A tryptophan flanked by acidic side chains sits on a helix of today's target, the SUKH-4 immunity protein from Streptomyces. Facing it is a nanobody of 123 residues. Nothing here is measured: every structure and every effect on binding is a prediction.

The target: MASAPLRAPHAYPTTERMIMSNESIDEESPQFSMTQLHFRESVEDPRVPKYFDVPDEAIGSVYQALDFLEPVTIGAHGEFVKFGSTGLFGSILWDPRTGHVVQSGKSLEHVVLVNTNLERFSLCVRGLIERYPFDADEGGDSWDAAAQDVEDFLRHTDPEAYATEGNLWYELKWDIINGDFS

The starting nanobody: QVQLQESGGGLVQAGGSLRLSCTASGRTVSTLATGWFRQAPGKDREFVAAIRSKSGRTDNAGSVKGRFTISRDNAKNTVYLQMNSLKPEDTAVYYCAALGFGRISDADFYEYWGQGTQVTVSS

Predicted structure:
């Protein structure tokens, strides 16, 4: 079985020697960075910060910050602040009542815990990026080991987030085990 | 664009078997997770089974574990759901769906959907 990673959609290799233009190198190698998001229009809610410092992106479609913060109502769960996306239809949001980072799907009806706060979410994204490409070129046992390393990191960084089955981190672990990043 | 077409549904007596097929066009079935969901009248759509993209590992809902088997044939770009020991409770419209990244058992994350095929299990 071939275990070569899928790198073509992301364009440029990350192993090139240093060059003057950093844009082409950065596009091929995920690097952790933070971005500051603001609401497009003022929000008059004292529980809600005027801006959020959040990770810019994770790997591929796992997570990507929005251009602007977006107030969102999720069914009976109330009001949240959307700051990112996951997959094609998923939302990553902040809960002003708890400080939790949560996700919801296309219907915006259900809430699943992702991280207990923004800081831990950011640490988890950073740790994920630092471990990419998860031994993608090595195959089966190496994928299992990489997934275990990610699991250990997530459990240490935010135990409640890791314990939530079916969330972003849970599904990511399965993608690593399955070689979907290779 | 990915298009999915289910086939193989029909009427069967309790205890019988059916095999559903989901043929994809636009992308190969090995590049997306493919899931089967079902919806009985008056009920919410529920997860049945999924086959993961590259590895081909599978997940089944507890209610069908041991009775339903999901598999795929990459040469035919087709995913199968073999349904054995069918019960009247399995009566539903069965949908196949495909997912890039997201919650495998949650229909809200599935990007592409077939039109559905009816399975009716008579007692």
């Amino acid at each position: 079985m071939a275990s070569a990673p899928l790198r073509a959609p992301h364009a440029y290799p990350t192993t090139e020697r240093m060059i003057m233009s950093n844009e082409s190198i950065d596009e091929e190698s995920p690097q952790f960075s933070m971005t500051q998001l603001h609401f497009r229009e003022s929000v008059e809610d004292p529980r809600v910060p005027k801006y959020f410092d959040v990770p810019d992106e994770a790997i591929g479609s796992v997570y990507q910050a929005l251009d602007f913060l977006e107030p969102v109502t999720i069914g009976a769960h109330g009001e949240f602040v959307k700051f990112g996306s996951t997959g094609l239809f998923g939302s990553i949001l902040w809960d002003p009542r708890t400080g939790h980072v949560v996700q919801s799907g296309k219907s915006l009806e259900h809430v699943v815990l992702v991280n207990t706060n923004l800081e831990r979410f950011s640490l988890c994204v950073r740790g994920l990026i630092e471990r990419y490409p998860f031994d993608a070129d090595e195959g089966g046992d190496s994928w299992d080991a990489a997934a275990q390393d990610v699991e250990d990191f997530l459990r240490h960084t935010d135990p409640e987030a890791y314990a939530t089955e079916g969330n972003l981190w849970y599904e990511l672990k399965w993608d690593i085990i399955n070689g979907d990043f290779s | 664009q990915v298009q999915l077409q289910e086939s193989g549904g029909g009427l069967v007596q309790a205890g019988g078997s059916l095999r559903l097929s989901c043929t994809a066009s636009g992308r190969t079935v090995s590049t997306l997770a493919t899931g089967w969901f079902r919806q009985a009248p008056g009920k919410d759509r529920e997860f049945v089974a999924a086959i993961r993209s590259k590895s081909g590992r599978t997940d089944n809902a507890g209610s069908v574990k041991g009775r339903f088997t999901i598999s795929r044939d990459n040469a035919k770009n087709t995913v199968y759901l073999q349904m054995n020991s069918l019960k009247p409770e399995d009566t539903a419209v069965y949908y196949c769906a495909a997912l890039g990244f997201g919650r495998i058992s949650d229909a809200d994350f599935y990007e592409y959907w077939g039109q559905g095929t009816q399975v009716t299990v008579s007692s």

Numbering runs sequentially along each chain, without an antibody scheme. Our tryptophan is the target's W174. The nanobody's CDR2 lies against it and N178, while CDR3 reaches from the target's E171 to its loops around L88 and S107. Each trial mutates the best nanobody so far, which we call the template.

## Trial 1

We begin with S55A, R103L, D108Y and Y110V, and predicted affinity falls far below the template's. The binder's S55, R103 and D108 hydrogen bond to the target's N178, G166 and S107, respectively, while its Y110 grazes F89. Alanine and leucine cannot make such side-chain bonds, and tyrosine is much bulkier than aspartate. The variant has no reliable placement, so we cannot single out a cause.

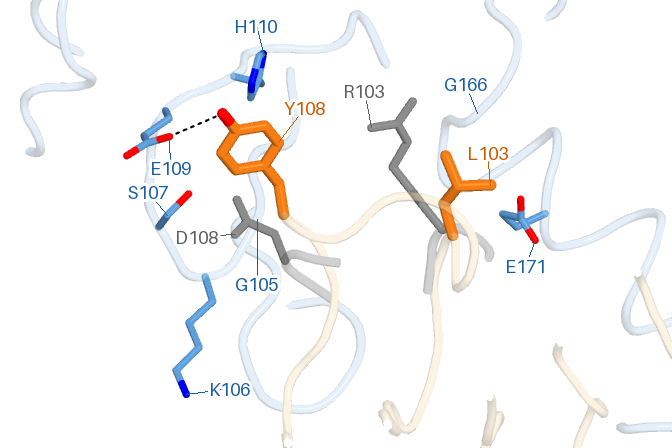
D108Y and R103L near the target's S107 and G166, with old side chains gray, new ones orange and target residues blue. Each close-up shows one of several predicted models, with close polar atoms joined by dashes; some don't hold up in repeat predictions, and the text doesn't count them.

## Trial 2

Between the template and the S55E, Y110G variant, the template is predicted to bind far better. Glutamate replaces the serine touching the target's N178, bringing negative charge toward an acidic region. Glycine at 110 gives up a light contact with F89 and may loosen CDR3. Either could explain why the docking becomes uncertain.

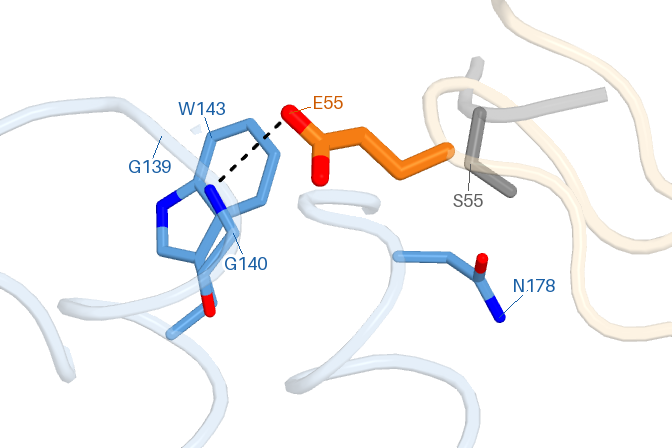
S55E with the target's G140, W143 and N178.

## Trial 3

With G102K and D108L, the nanobody is expected to bind far worse than the template. Its G102 only brushes the target's E171, and lysine might suit that acid, but may not fit where glycine does. Leucine cannot reproduce D108's side-chain hydrogen bonding at the target's S107 loop. No trustworthy complex emerges to separate these possibilities.

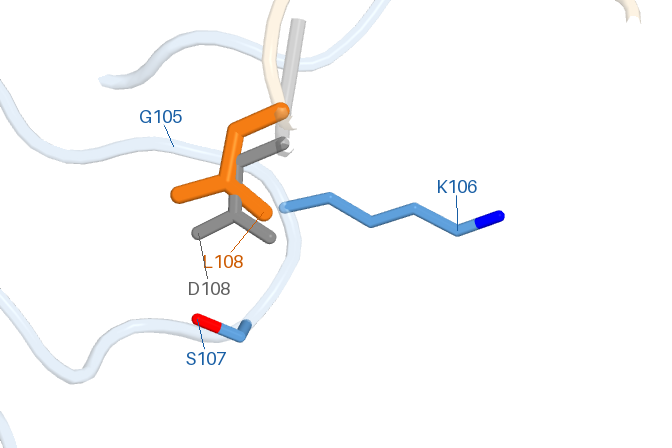
D108L, laid onto the template's pose, beside the target's G105, K106 and S107.

## Trial 4

For R52Y, F101R, G102T and I104R, the computed call is much weaker binding. The binder loses R52, which forms a salt bridge with the target's E171, and F101, which nestles against V62 and L172. Its G102 and I104 also lie by E171. The new arginines might complement nearby acids, but one replaces a ring in a partly hydrophobic spot. Where this variant sits is unresolved.

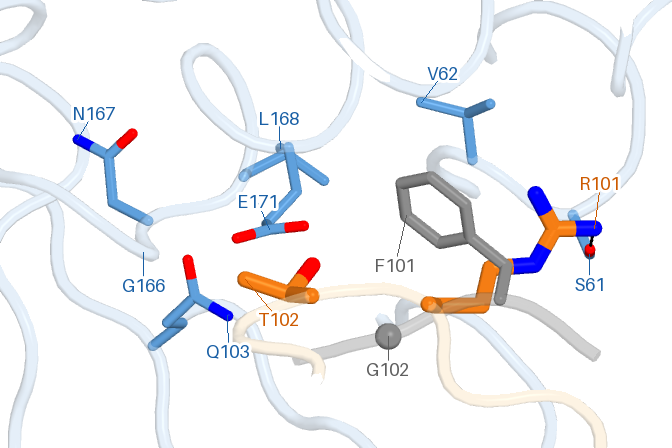
F101R and G102T among the target's V62, L168 and E171.

## Trial 5

After R52K, K54M, D108E and E111D, modelled binding drops sharply from the template's. Methionine removes the positive charge beside the target's D180. The other mutations keep their charges but alter shape or reach, toward the target's E171, S107 and L88. With no dependable pose, we can say only that conserving those charges is not enough here.

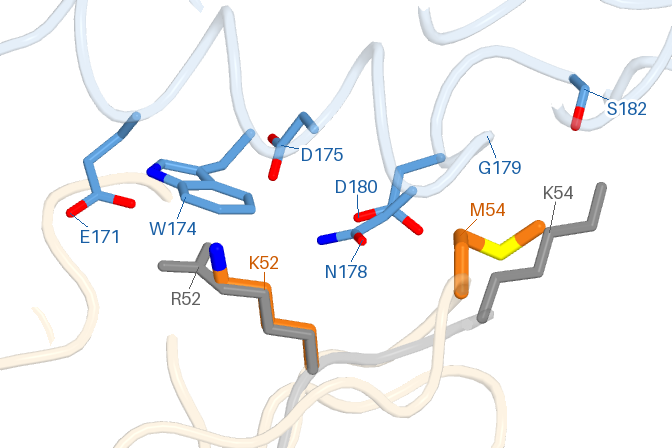
K54M and R52K, laid onto the template's pose, near the target's E171, W174 and D180.

## Trial 6

S53N with F109I leaves predicted affinity greatly diminished. In the template, S53 hydrogen bonds to the target's D180, and F109 rests on S104 and G105. Asparagine may be too long to keep that bond, and branched isoleucine may cover the surface less well than a flat ring. These are inferences, since the variant finds no convincing position.

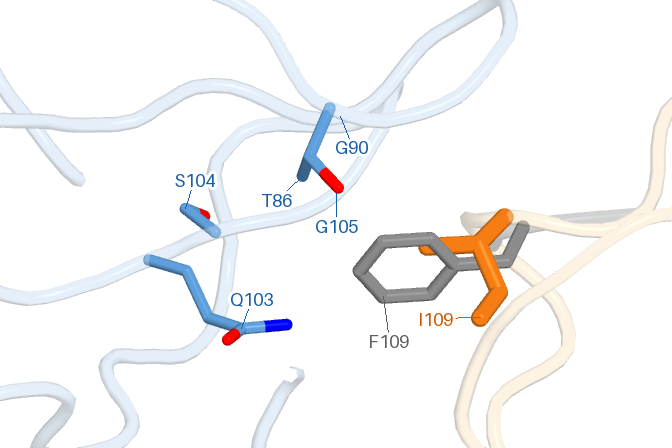
F109I with the target's G90, S104 and G105.

## Trial 7

Of the template and the S55R, R103N variant, the variant is the better predicted binder. Where serine touched only the target's N178, arginine also lies along W143, bonds to the backbone of G140 and I177, and forms a salt bridge with D144. The shorter N103 still touches the target's G166 but gives up the hydrogen bond there and the contact with V112.

Elsewhere, the binder's F101 gains the target's L168, and D108 loses a backbone bond to K106. R55's reach and charge plausibly drive the gain, though it is not tested alone. Both mutations enter the template.

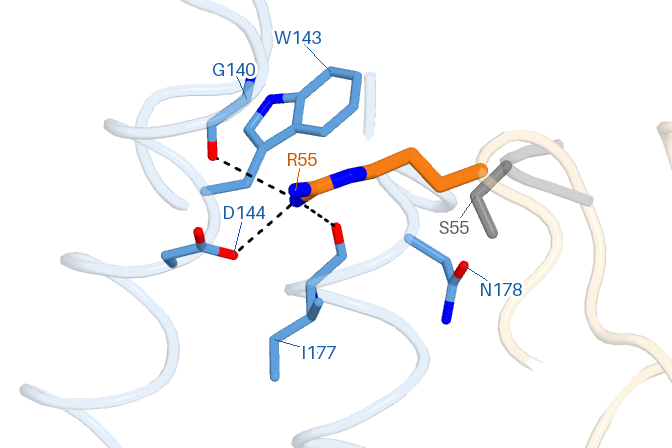
S55R with the target's G140, W143, D144, I177 and N178.

## Trial 8

The G102D, D108N variant is predicted to bind far worse than the new template, and cannot be placed with confidence. Aspartate at 102 puts an acid near the target's E171, where repulsion is possible. Asparagine at 108 keeps the shape but removes the charge beside the target's K106 and S107. Like trial 3, this changes both positions, so their effects remain entangled.

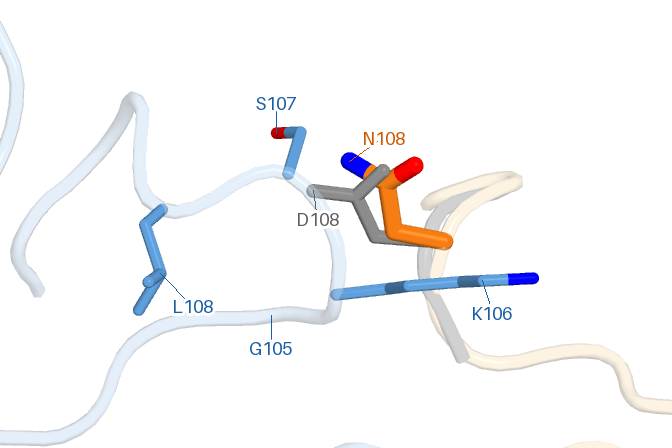
D108N, laid onto the template's pose, beside the target's K106 and S107.

## Trial 9

For Y110L and E111P, the prediction is a large loss of binding, with no credible docking. The binder's Y110 skims the target's F89, and E111 leans on L88 and F89. Those modest contacts hardly explain the result. Proline may instead distort CDR3 by restricting its backbone.

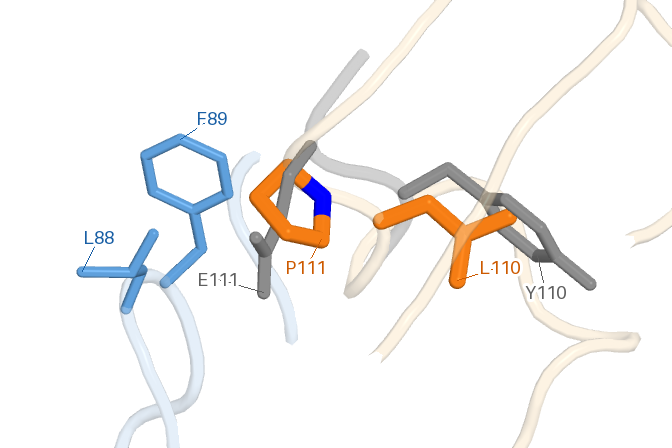
E111P and Y110L near the target's L88 and F89.

## Trial 10

With R57L, F101N, I104A and F109Y, modelled binding moves far downward. This time we can inspect the new contacts. L57 trades the target's W174 for I177 and N178, and A104 loses the backbone bond to E171. Y109 bonds to the target's Q103 but leaves G90, and the binder's K54 loses its bond to G179.

N101 gains a hydrogen bond to the target's S61, yet abandons V62, L168, E171, L172 and D175. Emptying that pocket probably costs more than the new polar bonds return.

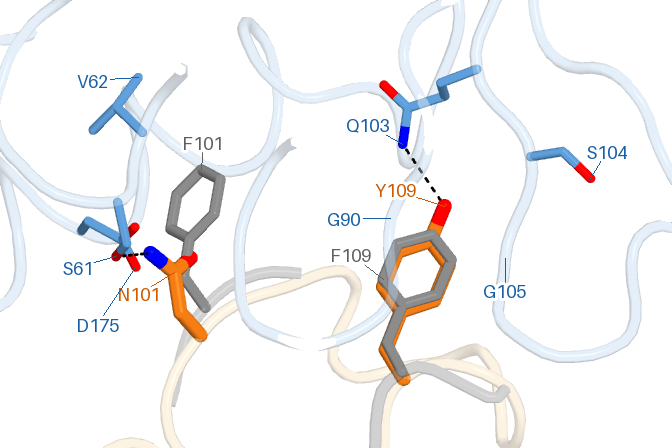
F101N and F109Y with the target's S61, V62, Q103 and G105.

## Trial 11

K54H, L99Q, G100D and F109W together raise predicted affinity above the template's. Where F109 covered the target's G90 and G105, tryptophan also spans T86, Q103 and S104. Glycines leave backbone exposed, which suits a broad, flat ring. H54 exchanges lysine's bonds to the target's G179 and S182 for one to D180.

Q99, like the leucine before it, makes no lasting contact, and D100 just brushes the target's L88. The binder's D108 regains backbone bonding with K106. W109 is an attractive explanation, but the credit belongs to the set, and all four go forward.

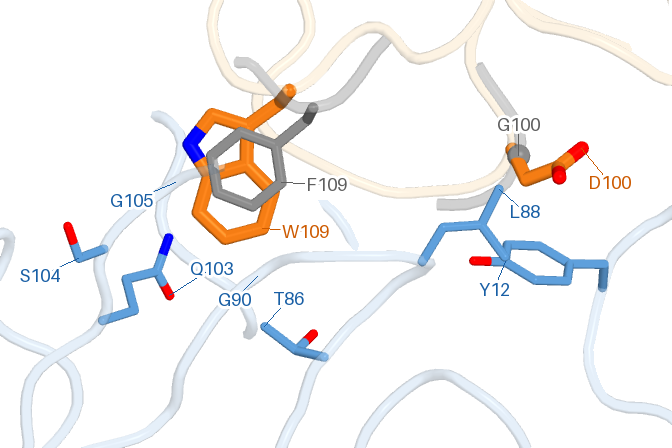
F109W and G100D with the target's T86, L88, G90, Q103 and G105.

## Trial 12

Compare H54Q plus F101W with the template, and the prediction favors the template. Glutamine loses histidine's bond to the target's D180 and touches G179 instead. W101 keeps phenylalanine's contacts and adds a hydrogen bond to the target's T86. The lost bond or a crowded larger ring could account for the decline.

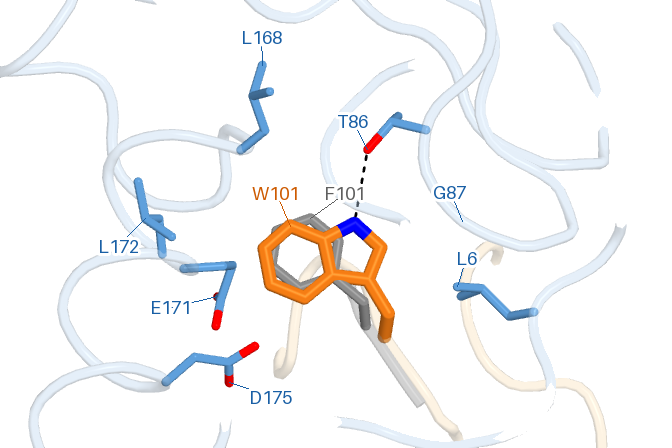
F101W among the target's T86, G87, L168 and L172.

## Trial 13

The G26V, R55W variant is expected to bind far more weakly than the template. Position 26, in CDR1, stays clear of the target with either residue. W55 still touches the target's W143 and bonds through its backbone to N178, but loses the D144 salt bridge and the bond to I177. The nanobody shifts, and its H54 lets go of D180. Ring contact seems a poor substitute for arginine's charge, although valine could also disturb CDR1.

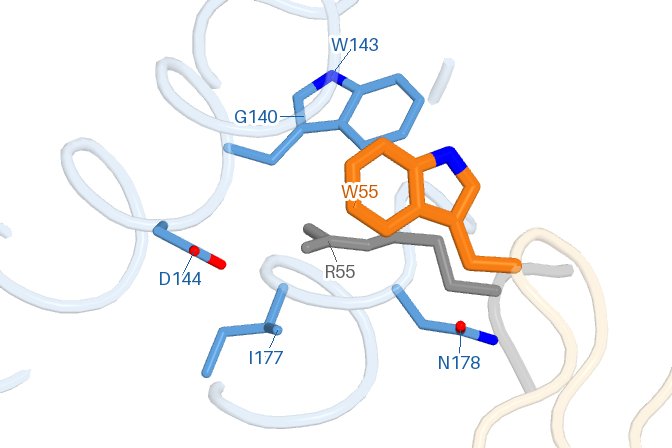
R55W with the target's W143, D144, I177 and N178.

## Trial 14

For T31N and R57H, the computed call is much stronger binding than the template's. Position 31 has no persistent target contact before or after. At 57, arginine's salt bridge to the target's D144 and its contact with I177 disappear. Histidine stays against W174 and hydrogen bonds to N178 through both backbone and side chain.

A compact polar ring may fit better here, especially as the binder's R55 already pairs with D144. An indirect effect of N31 remains possible. We keep both.

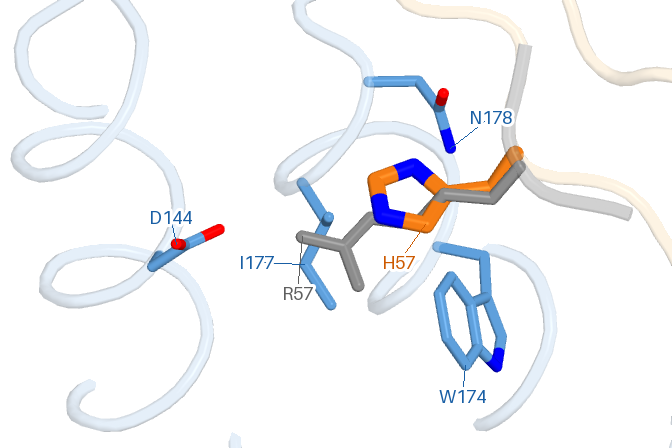
R57H with the target's D144, W174, I177 and N178.

## Trial 15

After R55Y, N103R, D108N and Y110T, modelled binding falls far below the template's, and the placement becomes unreliable. Tyrosine cannot keep R55's salt bridge with the target's D144, and N108 again removes the charge beside K106. Position 103, by the target's G166, returns to arginine, while threonine replaces a ring skimming F89 and K106. Any of these could contribute.

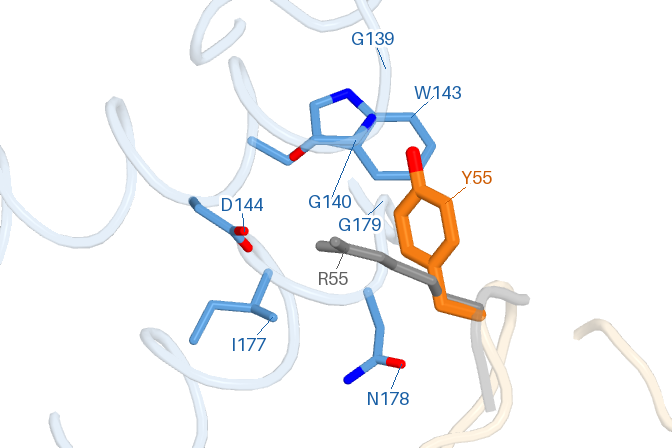
R55Y, laid onto the template's pose, near the target's W143, D144 and N178.

## What the target wants

The best design comes from trial 14 and carries T31N, K54H, S55R, R57H, L99Q, G100D, R103N and F109W. It is predicted to bind far better than the starting nanobody, with a confidently modelled interface.

Its sequence: QVQLQESGGGLVQAGGSLRLSCTASGRTVSNLATGWFRQAPGKDREFVAAIRSHRGHTDNAGSVKGRFTISRDNAKNTVYLQMNSLKPEDTAVYYCAAQDFGNISDADWYEYWGQGTQVTVSS

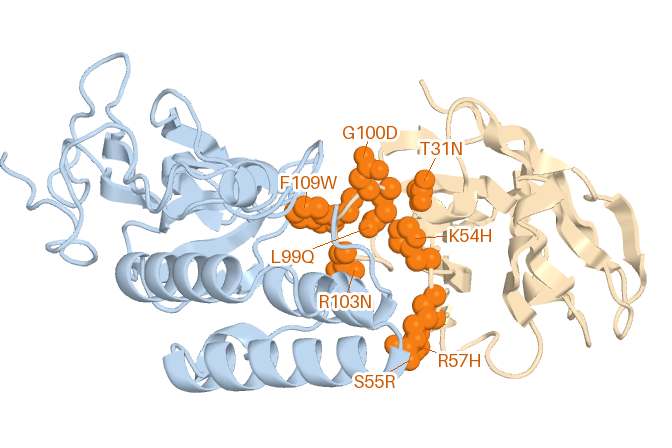
The final complex, with the target pale blue, the binder pale orange and side chains that differ from the start as orange spheres.

In CDR2, the predictions favor arginines at 52 and 55, paired with the target's E171 and D144. They favor serine at 53 and histidine at 54 beside its D180, and histidine at 57 against W174 and N178. In CDR3, they favor phenylalanine at 101 by the target's V62, L168 and L172, aspartate at 108 bonding to the K106 and S107 loop, and tryptophan at 109 across G90 and G105.

They lean against small, acidic or aromatic residues at 55, polar or charged ones at 101, and replacing the binder's G102, D108 or Y110. Because every mutation comes in a group, these preferences are inferred from combinations, and none is established alone.